# Substitutions in a minibinder against a TIGR02449 family protein

The target is a bacterial TIGR02449 family protein.

Target sequence: MDKQPDKSGSHQAFEILEEQIVSLIETCAYLKEENRLLRAQQERLQEERAALMEKNQTARSRVGAIITRLKSLEANT

Starting binder sequence: PTLAQVRQDQANRRAKHKTVLDGIDTATRLLNALLAIDGPSDQQRKDIKALREIISQLRGISGELAQIQKELDSRAARVAAQ

Predicted starting complex, target first:
Amino acid sequence: MDKQPDKSGSHQAFEILEEQIVSLIETCAYLKEENRLLRAQQERLQEERAALMEKNQTARSRVGAIITRLKSLEANT
Amino acid sequence: PTLAQVRQDQANRRAKHKTVLDGIDTATRLLNALLAIDGPSDQQRKDIKALREIISQLRGISGELAQIQKELDSRAARVAAQ
């Protein structure tokens, strides 16, 4: 009954916890944003890779037509 | 993509580029044989022109394939290094 719960050490411990919680929230927000940016970059790189692979395939198709023409020439000479 | 898939894709691309180089070699040998003919026919003259066009086209495509393959290999190396 005589003891007041208004102790300075208890109040300081709560304030330290609040600061640590705020810092953790800010760190989580930062990491979530960095994760989003990294995922977007990965997506762009995969699209660029797919485009390069398609250009390679198109060039290979052009070669096929040219080789067919060459084989026809070889057979008729 | 797995490491095995990357290696298989690289091997497939190199094999197809080799087909282009072999085509240049074949076309060049046939062209040289036709150029050795004294008094070539009209058809032989057309074939000489066609072979020169084919060689020029295949050399251009070989350069394009080499550049694309370099870029794809560079991207695979960067991904594997993460």
């Amino acid at each position: 009954m005589d003891k007041q719960p208004d102790k300075s050490g208890s109040h300081q411990a709560f304030e330290i916890l609040e600061e640590q919680i705020v810092s953790l929230i800010e760190t989580c927000a930062y990491l979530k944003e960095e994760n989003r940016l990294l995922r977007a970059q990965q997506e762009r790189l995969q699209e660029e890779r797919a485009a390069l692979m398609e250009k390679n395939q198109t060039a290979r198709s052009r070669v096929g037509a040219i080789i067919t023409r060459l084989k026809s020439l070889e057979a008729n000479t | 993509p797995t490491l095995a898939q990357v290696r298989q894709d690289q091997a497939n691309r190199r094999a197809k580029h080799k087909t282009v180089l072999d085509g240049i070699d074949t076309a060049t040998r046939l062209l040289n044989a036709l150029l050795a003919i004294d008094g070539p026919s009209d058809q032989q003259r057309k074939d000489i022109k066609a072979l020169r066009e084919i060689i020029s086209q295949l050399r251009g495509i070989s350069g394009e394939l080499a550049q694309i393959q370099k870029e794809l290999d560079s991207r695979a190396a960067r991904v594997a290094a993460q």

All structures and changes in binding described here are computed, not measured.

## 1. I54M/E71M

In the starting design, the first parent, helix 2 places I54 against target I66, R69 and L70, and E71 against target L52. When I54M/E71M is applied, contact with the target is predicted to weaken. The variant cannot be placed reliably, so its contacts are unknown and neither methionine can be singled out. The parent stays.

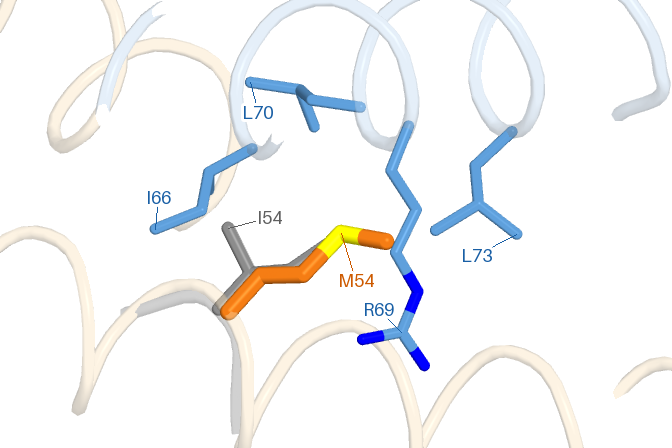
I54M overlaid on the parent's pose near target I66, R69, L70 and L73, with the old side chain gray, the new one orange and target residues blue. Each close-up shows one of several predicted models, with close polar atoms joined by dashes; a bond that most other predictions lack is treated as absent in the text.

## 2. D47N/A50E

On binder helix 2, D47 rests on target L73, while A50 only grazes target R69 and L73. Applied to the parent, D47N/A50E favors predicted binding and is carried forward. N47 keeps the L73 contact, and E50 lies against both target residues, forming a salt bridge with R69. Either the new charge pair or the removal of an acid beside a leucine could account for the gain.

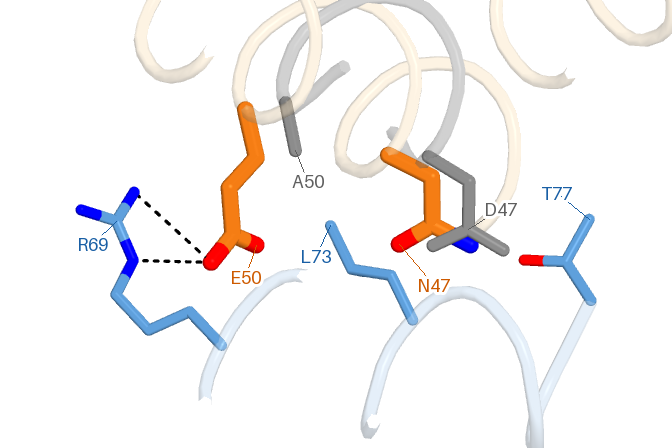
D47N and A50E with target R69, L73 and T77.

## 3. N47Q/E64F

Binder N47 touches target L73, and E64, further along helix 2, forms a salt bridge with target R62. With the parent as the baseline, N47Q/E64F sharply lowers predicted affinity and is dropped. No dependable model of the complex emerges, and the effects of the longer amide and the aromatic ring cannot be separated.

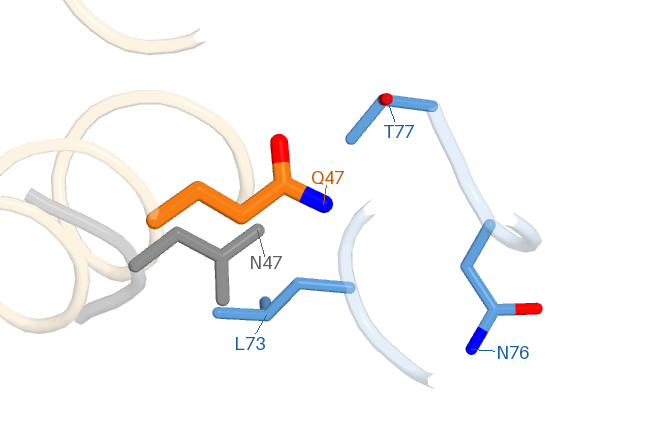
N47Q with target L73, N76 and T77.

## 4. R13N

R13, on binder helix 1, makes only marginal contact with target N56. When R13N is applied, binding is expected to weaken, so the parent stays. N13 does gain a hydrogen bond to target N56, and the contacts do not explain the decline.

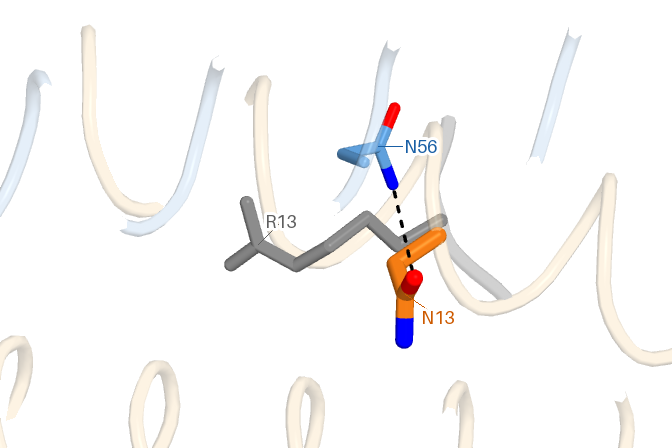
R13N beside target N56, with the parent overlaid on the variant's pose.

## 5. L30E/L58I

L30 on binder helix 1 lies against target E74, and L58 on helix 2 against target I66. Applied to the parent, L30E/L58I strongly disfavors predicted binding and is discarded. The variant's placement is uncertain. A glutamate could repel target E74, and a β-branched isoleucine could fit poorly against I66, but neither effect is isolated.

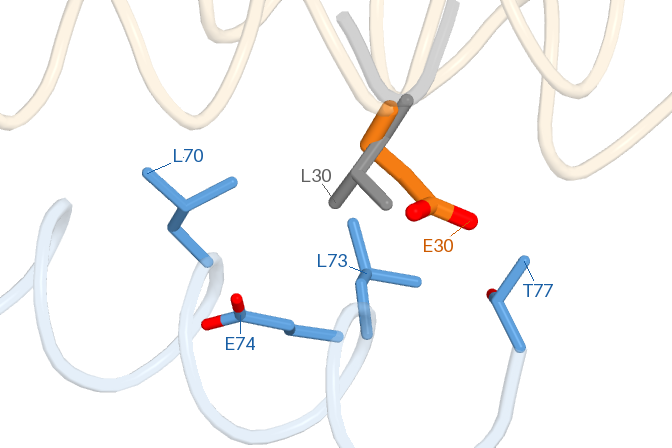
L30E overlaid on the parent's pose near target L70, L73, E74 and T77.

## 6. R75L

R75, late in binder helix 2, touches target E48 and R49 and forms a salt bridge with E48. With the parent as the baseline, R75L raises computed affinity and is kept. L75 sits against target L45 and R49, and binder D9 gains a salt bridge with R49. Leucine probably suits the nonpolar surface of L45 and the arginine stem, while removing a positive charge next to R49.

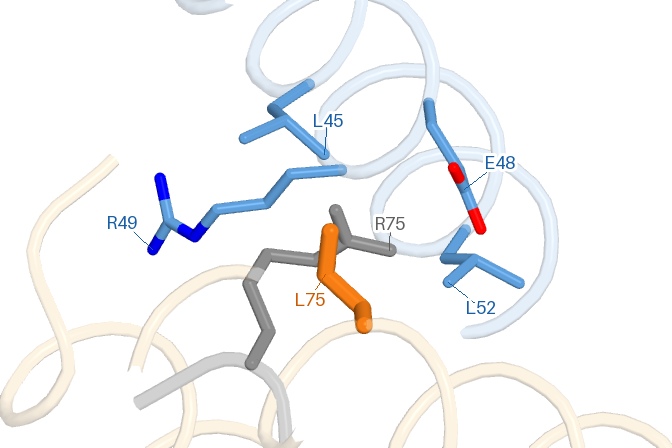
R75L with target L45, E48, R49 and L52.

## 7. T26I/I68T

T26 on binder helix 1 meets target L70, and I68 on helix 2 meets target K55. When T26I/I68T is applied, the modelled interaction weakens, and the parent stays. I26 still touches L70, T68 touches target L52 in place of K55, and binder T19 loses its contact with target I67. A smaller, more polar residue at 68 or a disturbance along helix 1 could be responsible.

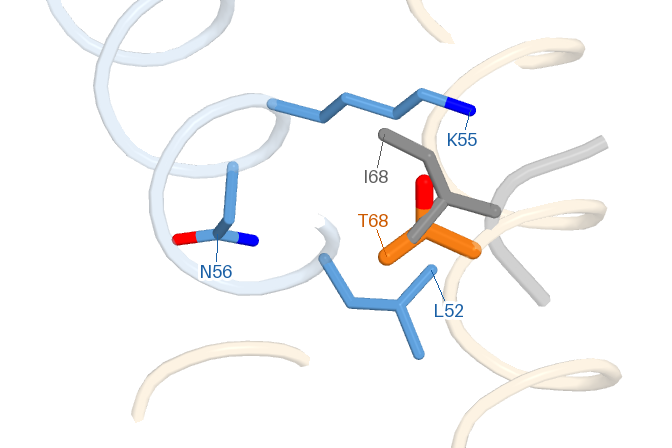
I68T with target L52, K55 and N56.

## 8. I61L

I61, midway along binder helix 2, rests against target R62 and V63. Applied to the parent, I61L is predicted to be binding-neutral and is not kept. L61 retains both contacts and also reaches target A59, suggesting that either aliphatic shape covers this patch adequately.

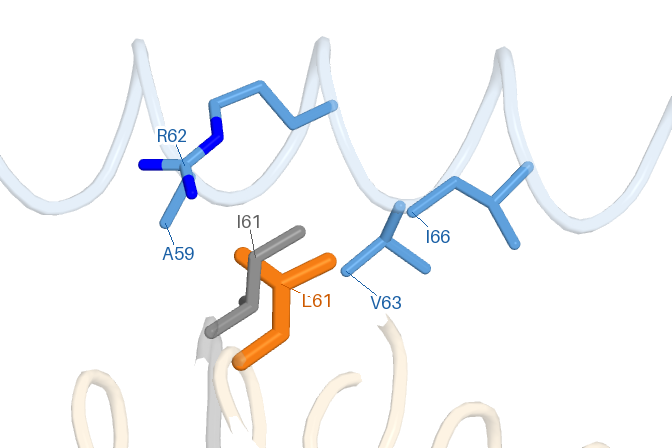
I61L with target A59, R62, V63 and I66.

## 9. Q5S

Q5, early in binder helix 1, leans on target R49. Relative to the parent, Q5S keeps predicted affinity at baseline, and Q5 stays. The shorter serine makes no consistent contact with the target, so the glutamine's contact probably contributes little.

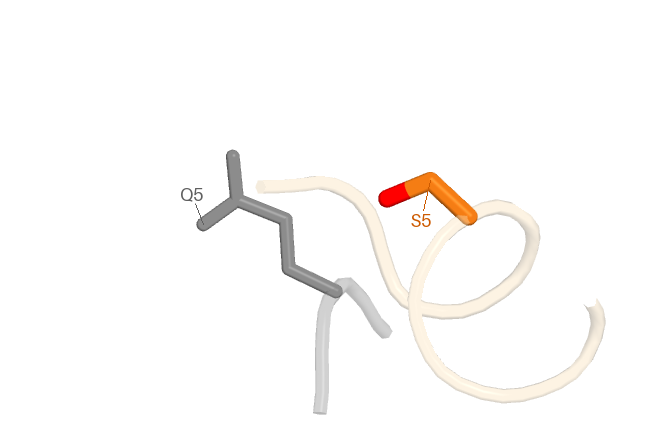
Q5S with the parent overlaid on the variant's pose and no target residue near enough to draw.

## 10. I54S

Binder I54 sits among target I66, R69 and L70. When I54S is applied, contact with the target is expected to weaken, and the parent stays. S54 only brushes I66 and L70, while binder T19 and T26 lose their contacts with target I67 and L70, respectively. A small polar side chain likely leaves this hydrophobic patch underfilled, which may also loosen the seating of helix 1.

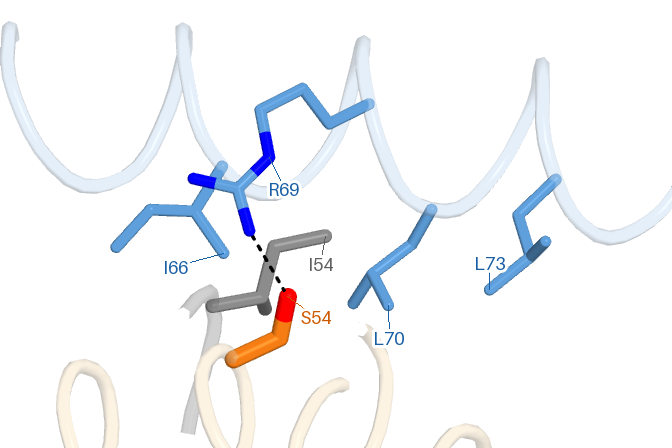
I54S with target I66, R69, L70 and L73.

## 11. L58I/L75H

On binder helix 2, L58 contacts target I66, and L75 contacts target L45 and R49. Applied to the parent, L58I/L75H heavily disfavors computed binding and is dropped. The model is too uncertain to assign contacts. L58I also features in the large loss at step 5, which casts suspicion on it, but histidine may equally be too polar for the site beside target L45.

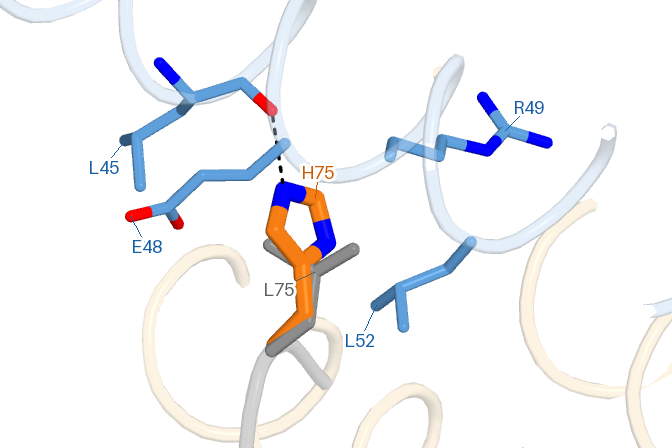
L75H with target L45, E48, R49 and L52.

## 12. K16L

K16, on binder helix 1, lies against target R60. With the parent as the baseline, K16L raises predicted affinity and is carried forward. L16 keeps R60 and adds target A59 and V63, although binder T19 loses its contact with target I67. The likely benefit is better coverage of a nonpolar patch, together with the removal of a positive charge beside an arginine.

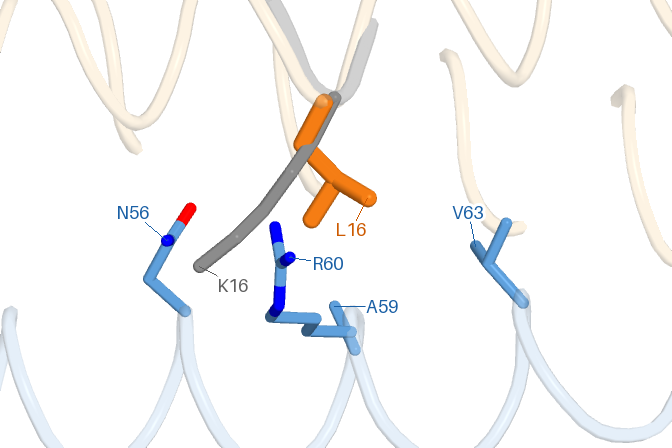
K16L with target N56, A59, R60 and V63.

## 13. N12H/L58M

N12 on binder helix 1 scarcely reaches target N56, while L58 on helix 2 rests on target I66. When N12H/L58M is applied, predicted binding persists about unchanged, and the parent stays. H12 skims target N56 and R60, and M58 touches target I66 and I67. Flexible methionine seems able to stand in for leucine, though the two substitutions could offset each other.

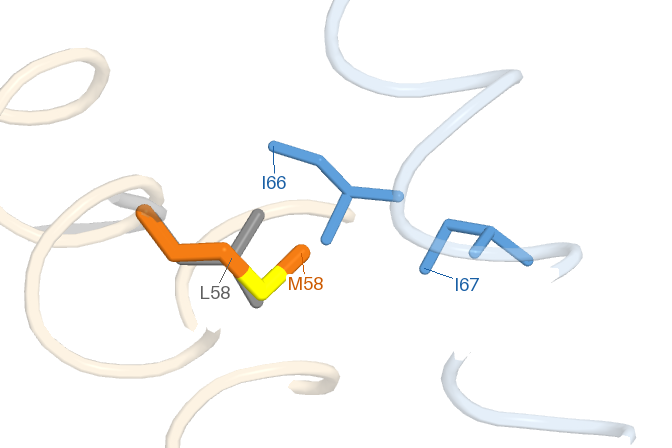
L58M with target I66 and I67.

## 14. E50A

Binder E50, introduced at step 2, forms a salt bridge with target R69 and touches target L73. Applied to the parent, the reversion E50A is binding-neutral in the prediction, and E50 stays. A50 hardly reaches either residue, and binder Q57 loses its hydrogen bond to R69. These polar contacts therefore look dispensable. That hints that D47N mattered more at step 2, although the parent has changed since then.

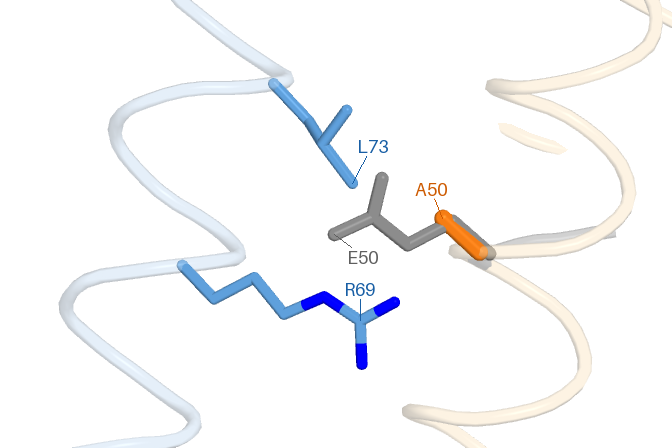
E50A with target R69 and L73.

## 15. R13D

Binder R13 sits just within reach of target N56. Compared with the parent, R13D keeps computed affinity at baseline and is not adopted. D13 forms a hydrogen bond to N56, and binder D9 gains a contact with target M53. Asparagine also bonds to N56 at step 4 yet does worse than its parent, so neither that bond nor the loss of arginine explains both outcomes.

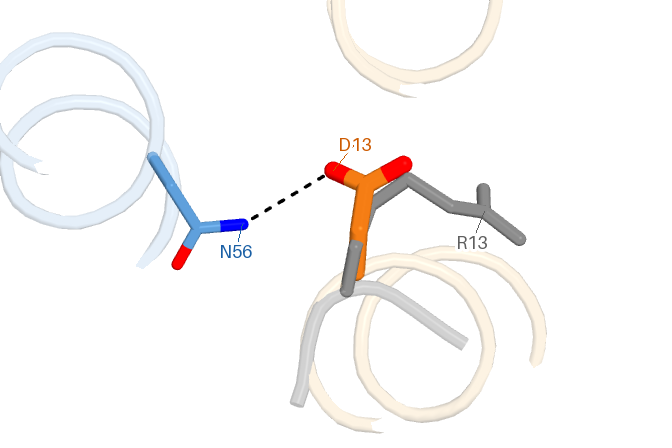
R13D with target N56.

## 16. Q82T

Q82, in the loop that ends the binder, has faint contacts with target Q41, Q42 and L45. When Q82T is applied, binding is expected to stay about the same, and the parent is retained. T82 grazes only Q42 and L45, consistent with a terminus that contributes little.

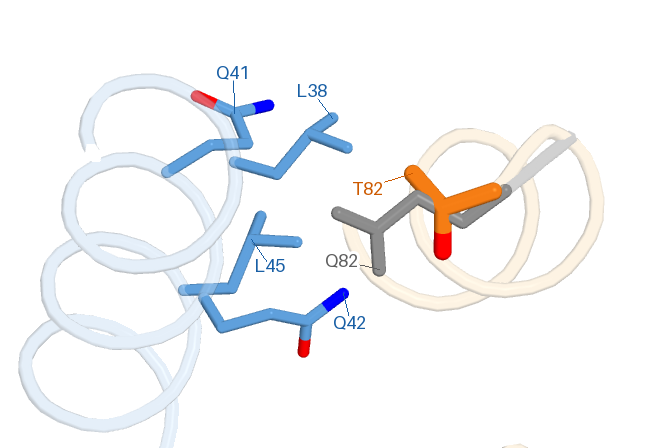
Q82T with target L38, Q41, Q42 and L45.

## 17. E64Y

E64 on binder helix 2 forms a salt bridge with target R62. Applied to the parent, E64Y is modelled as binding-neutral and is not kept. Y64 gives up the bridge and lies against target K55 and A59, perhaps trading one interaction for another of similar worth. This tolerance of a ring points toward N47Q in the loss at step 3, but phenylalanine may behave differently from tyrosine.

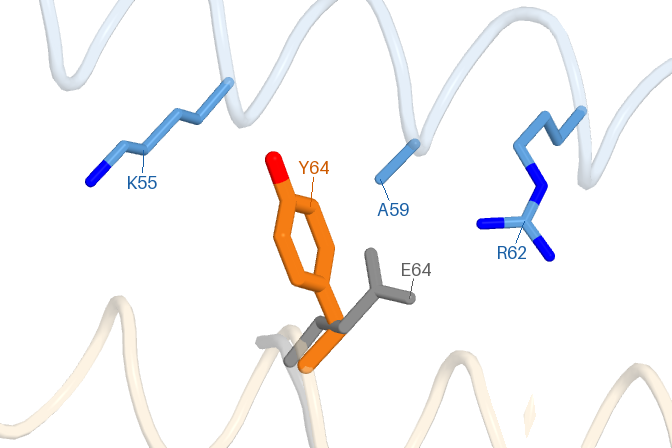
E64Y with target K55, A59 and R62.

## 18. Q82D

The binder's terminal Q82 lies at the fringe of target Q41, Q42 and L45. With the parent as the baseline, Q82D leaves predicted affinity about level, and Q82 stays. D82 only brushes Q41 and L45, so its charge is probably too peripheral to matter.

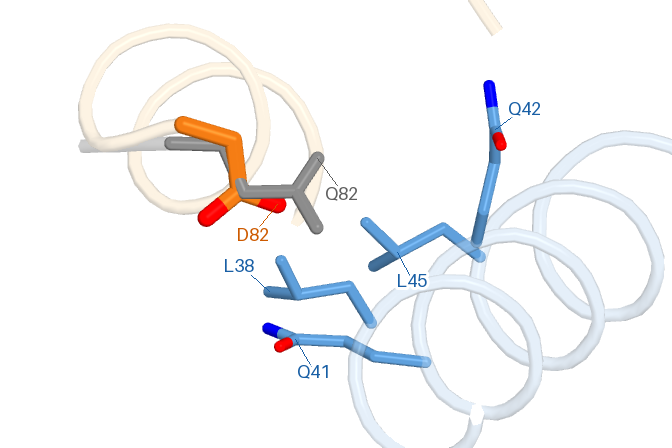
Q82D with target L38, Q41, Q42 and L45.

## The best design

The best design of the series carries K16L/D47N/A50E/R75L. Its predicted binding is far better than that of the starting design, and its interface is modelled with confidence.

Final binder sequence: PTLAQVRQDQANRRALHKTVLDGIDTATRLLNALLAIDGPSDQQRKNIKELREIISQLRGISGELAQIQKELDSLAARVAAQ

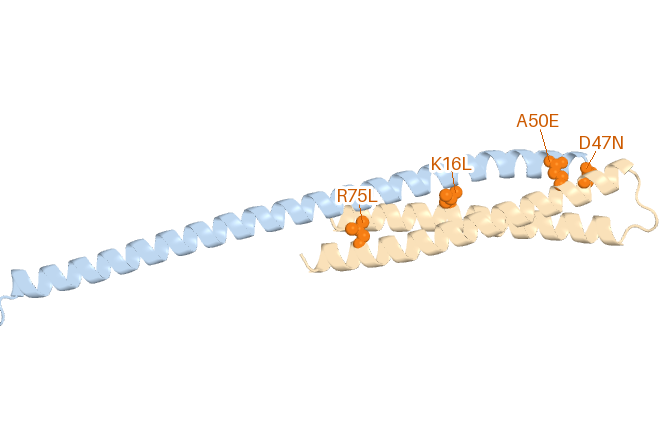
The whole final complex, with the target pale blue, the binder pale orange and side chains that differ from the start as orange spheres.

## What this target wants from a binder

The predictions favor nonpolar side chains along the target's helical face from L45 to L73. The clearest gains come from leucine at binder positions 16 and 75, each replacing a positive residue beside a target arginine and reaching nearby hydrophobic surface. At the target's I66 and L70 patch, binder position 54 favors isoleucine over serine. Position 61 accepts isoleucine or leucine, and 58 accepts leucine and apparently methionine.

Near target R69 and L73, binder N47 and E50 are favored as a pair, though alanine serves about as well at 50. The salt bridges from binder positions 50, 64 and 75 can each be given up without predicted cost, and positions 5 and 82 tolerate the substitutions tried.

The predictions argue against I54S and R13N individually. They also disfavor I54M/E71M and T26I/I68T and, much more strongly, N47Q/E64F, L30E/L58I and L58I/L75H. Within those pairs the cause is unresolved, but they suggest caution with β-branching at binder position 58, a longer amide at 47, an acid facing target E74, and polar replacements for the aliphatic residues at binder positions 68 and 75.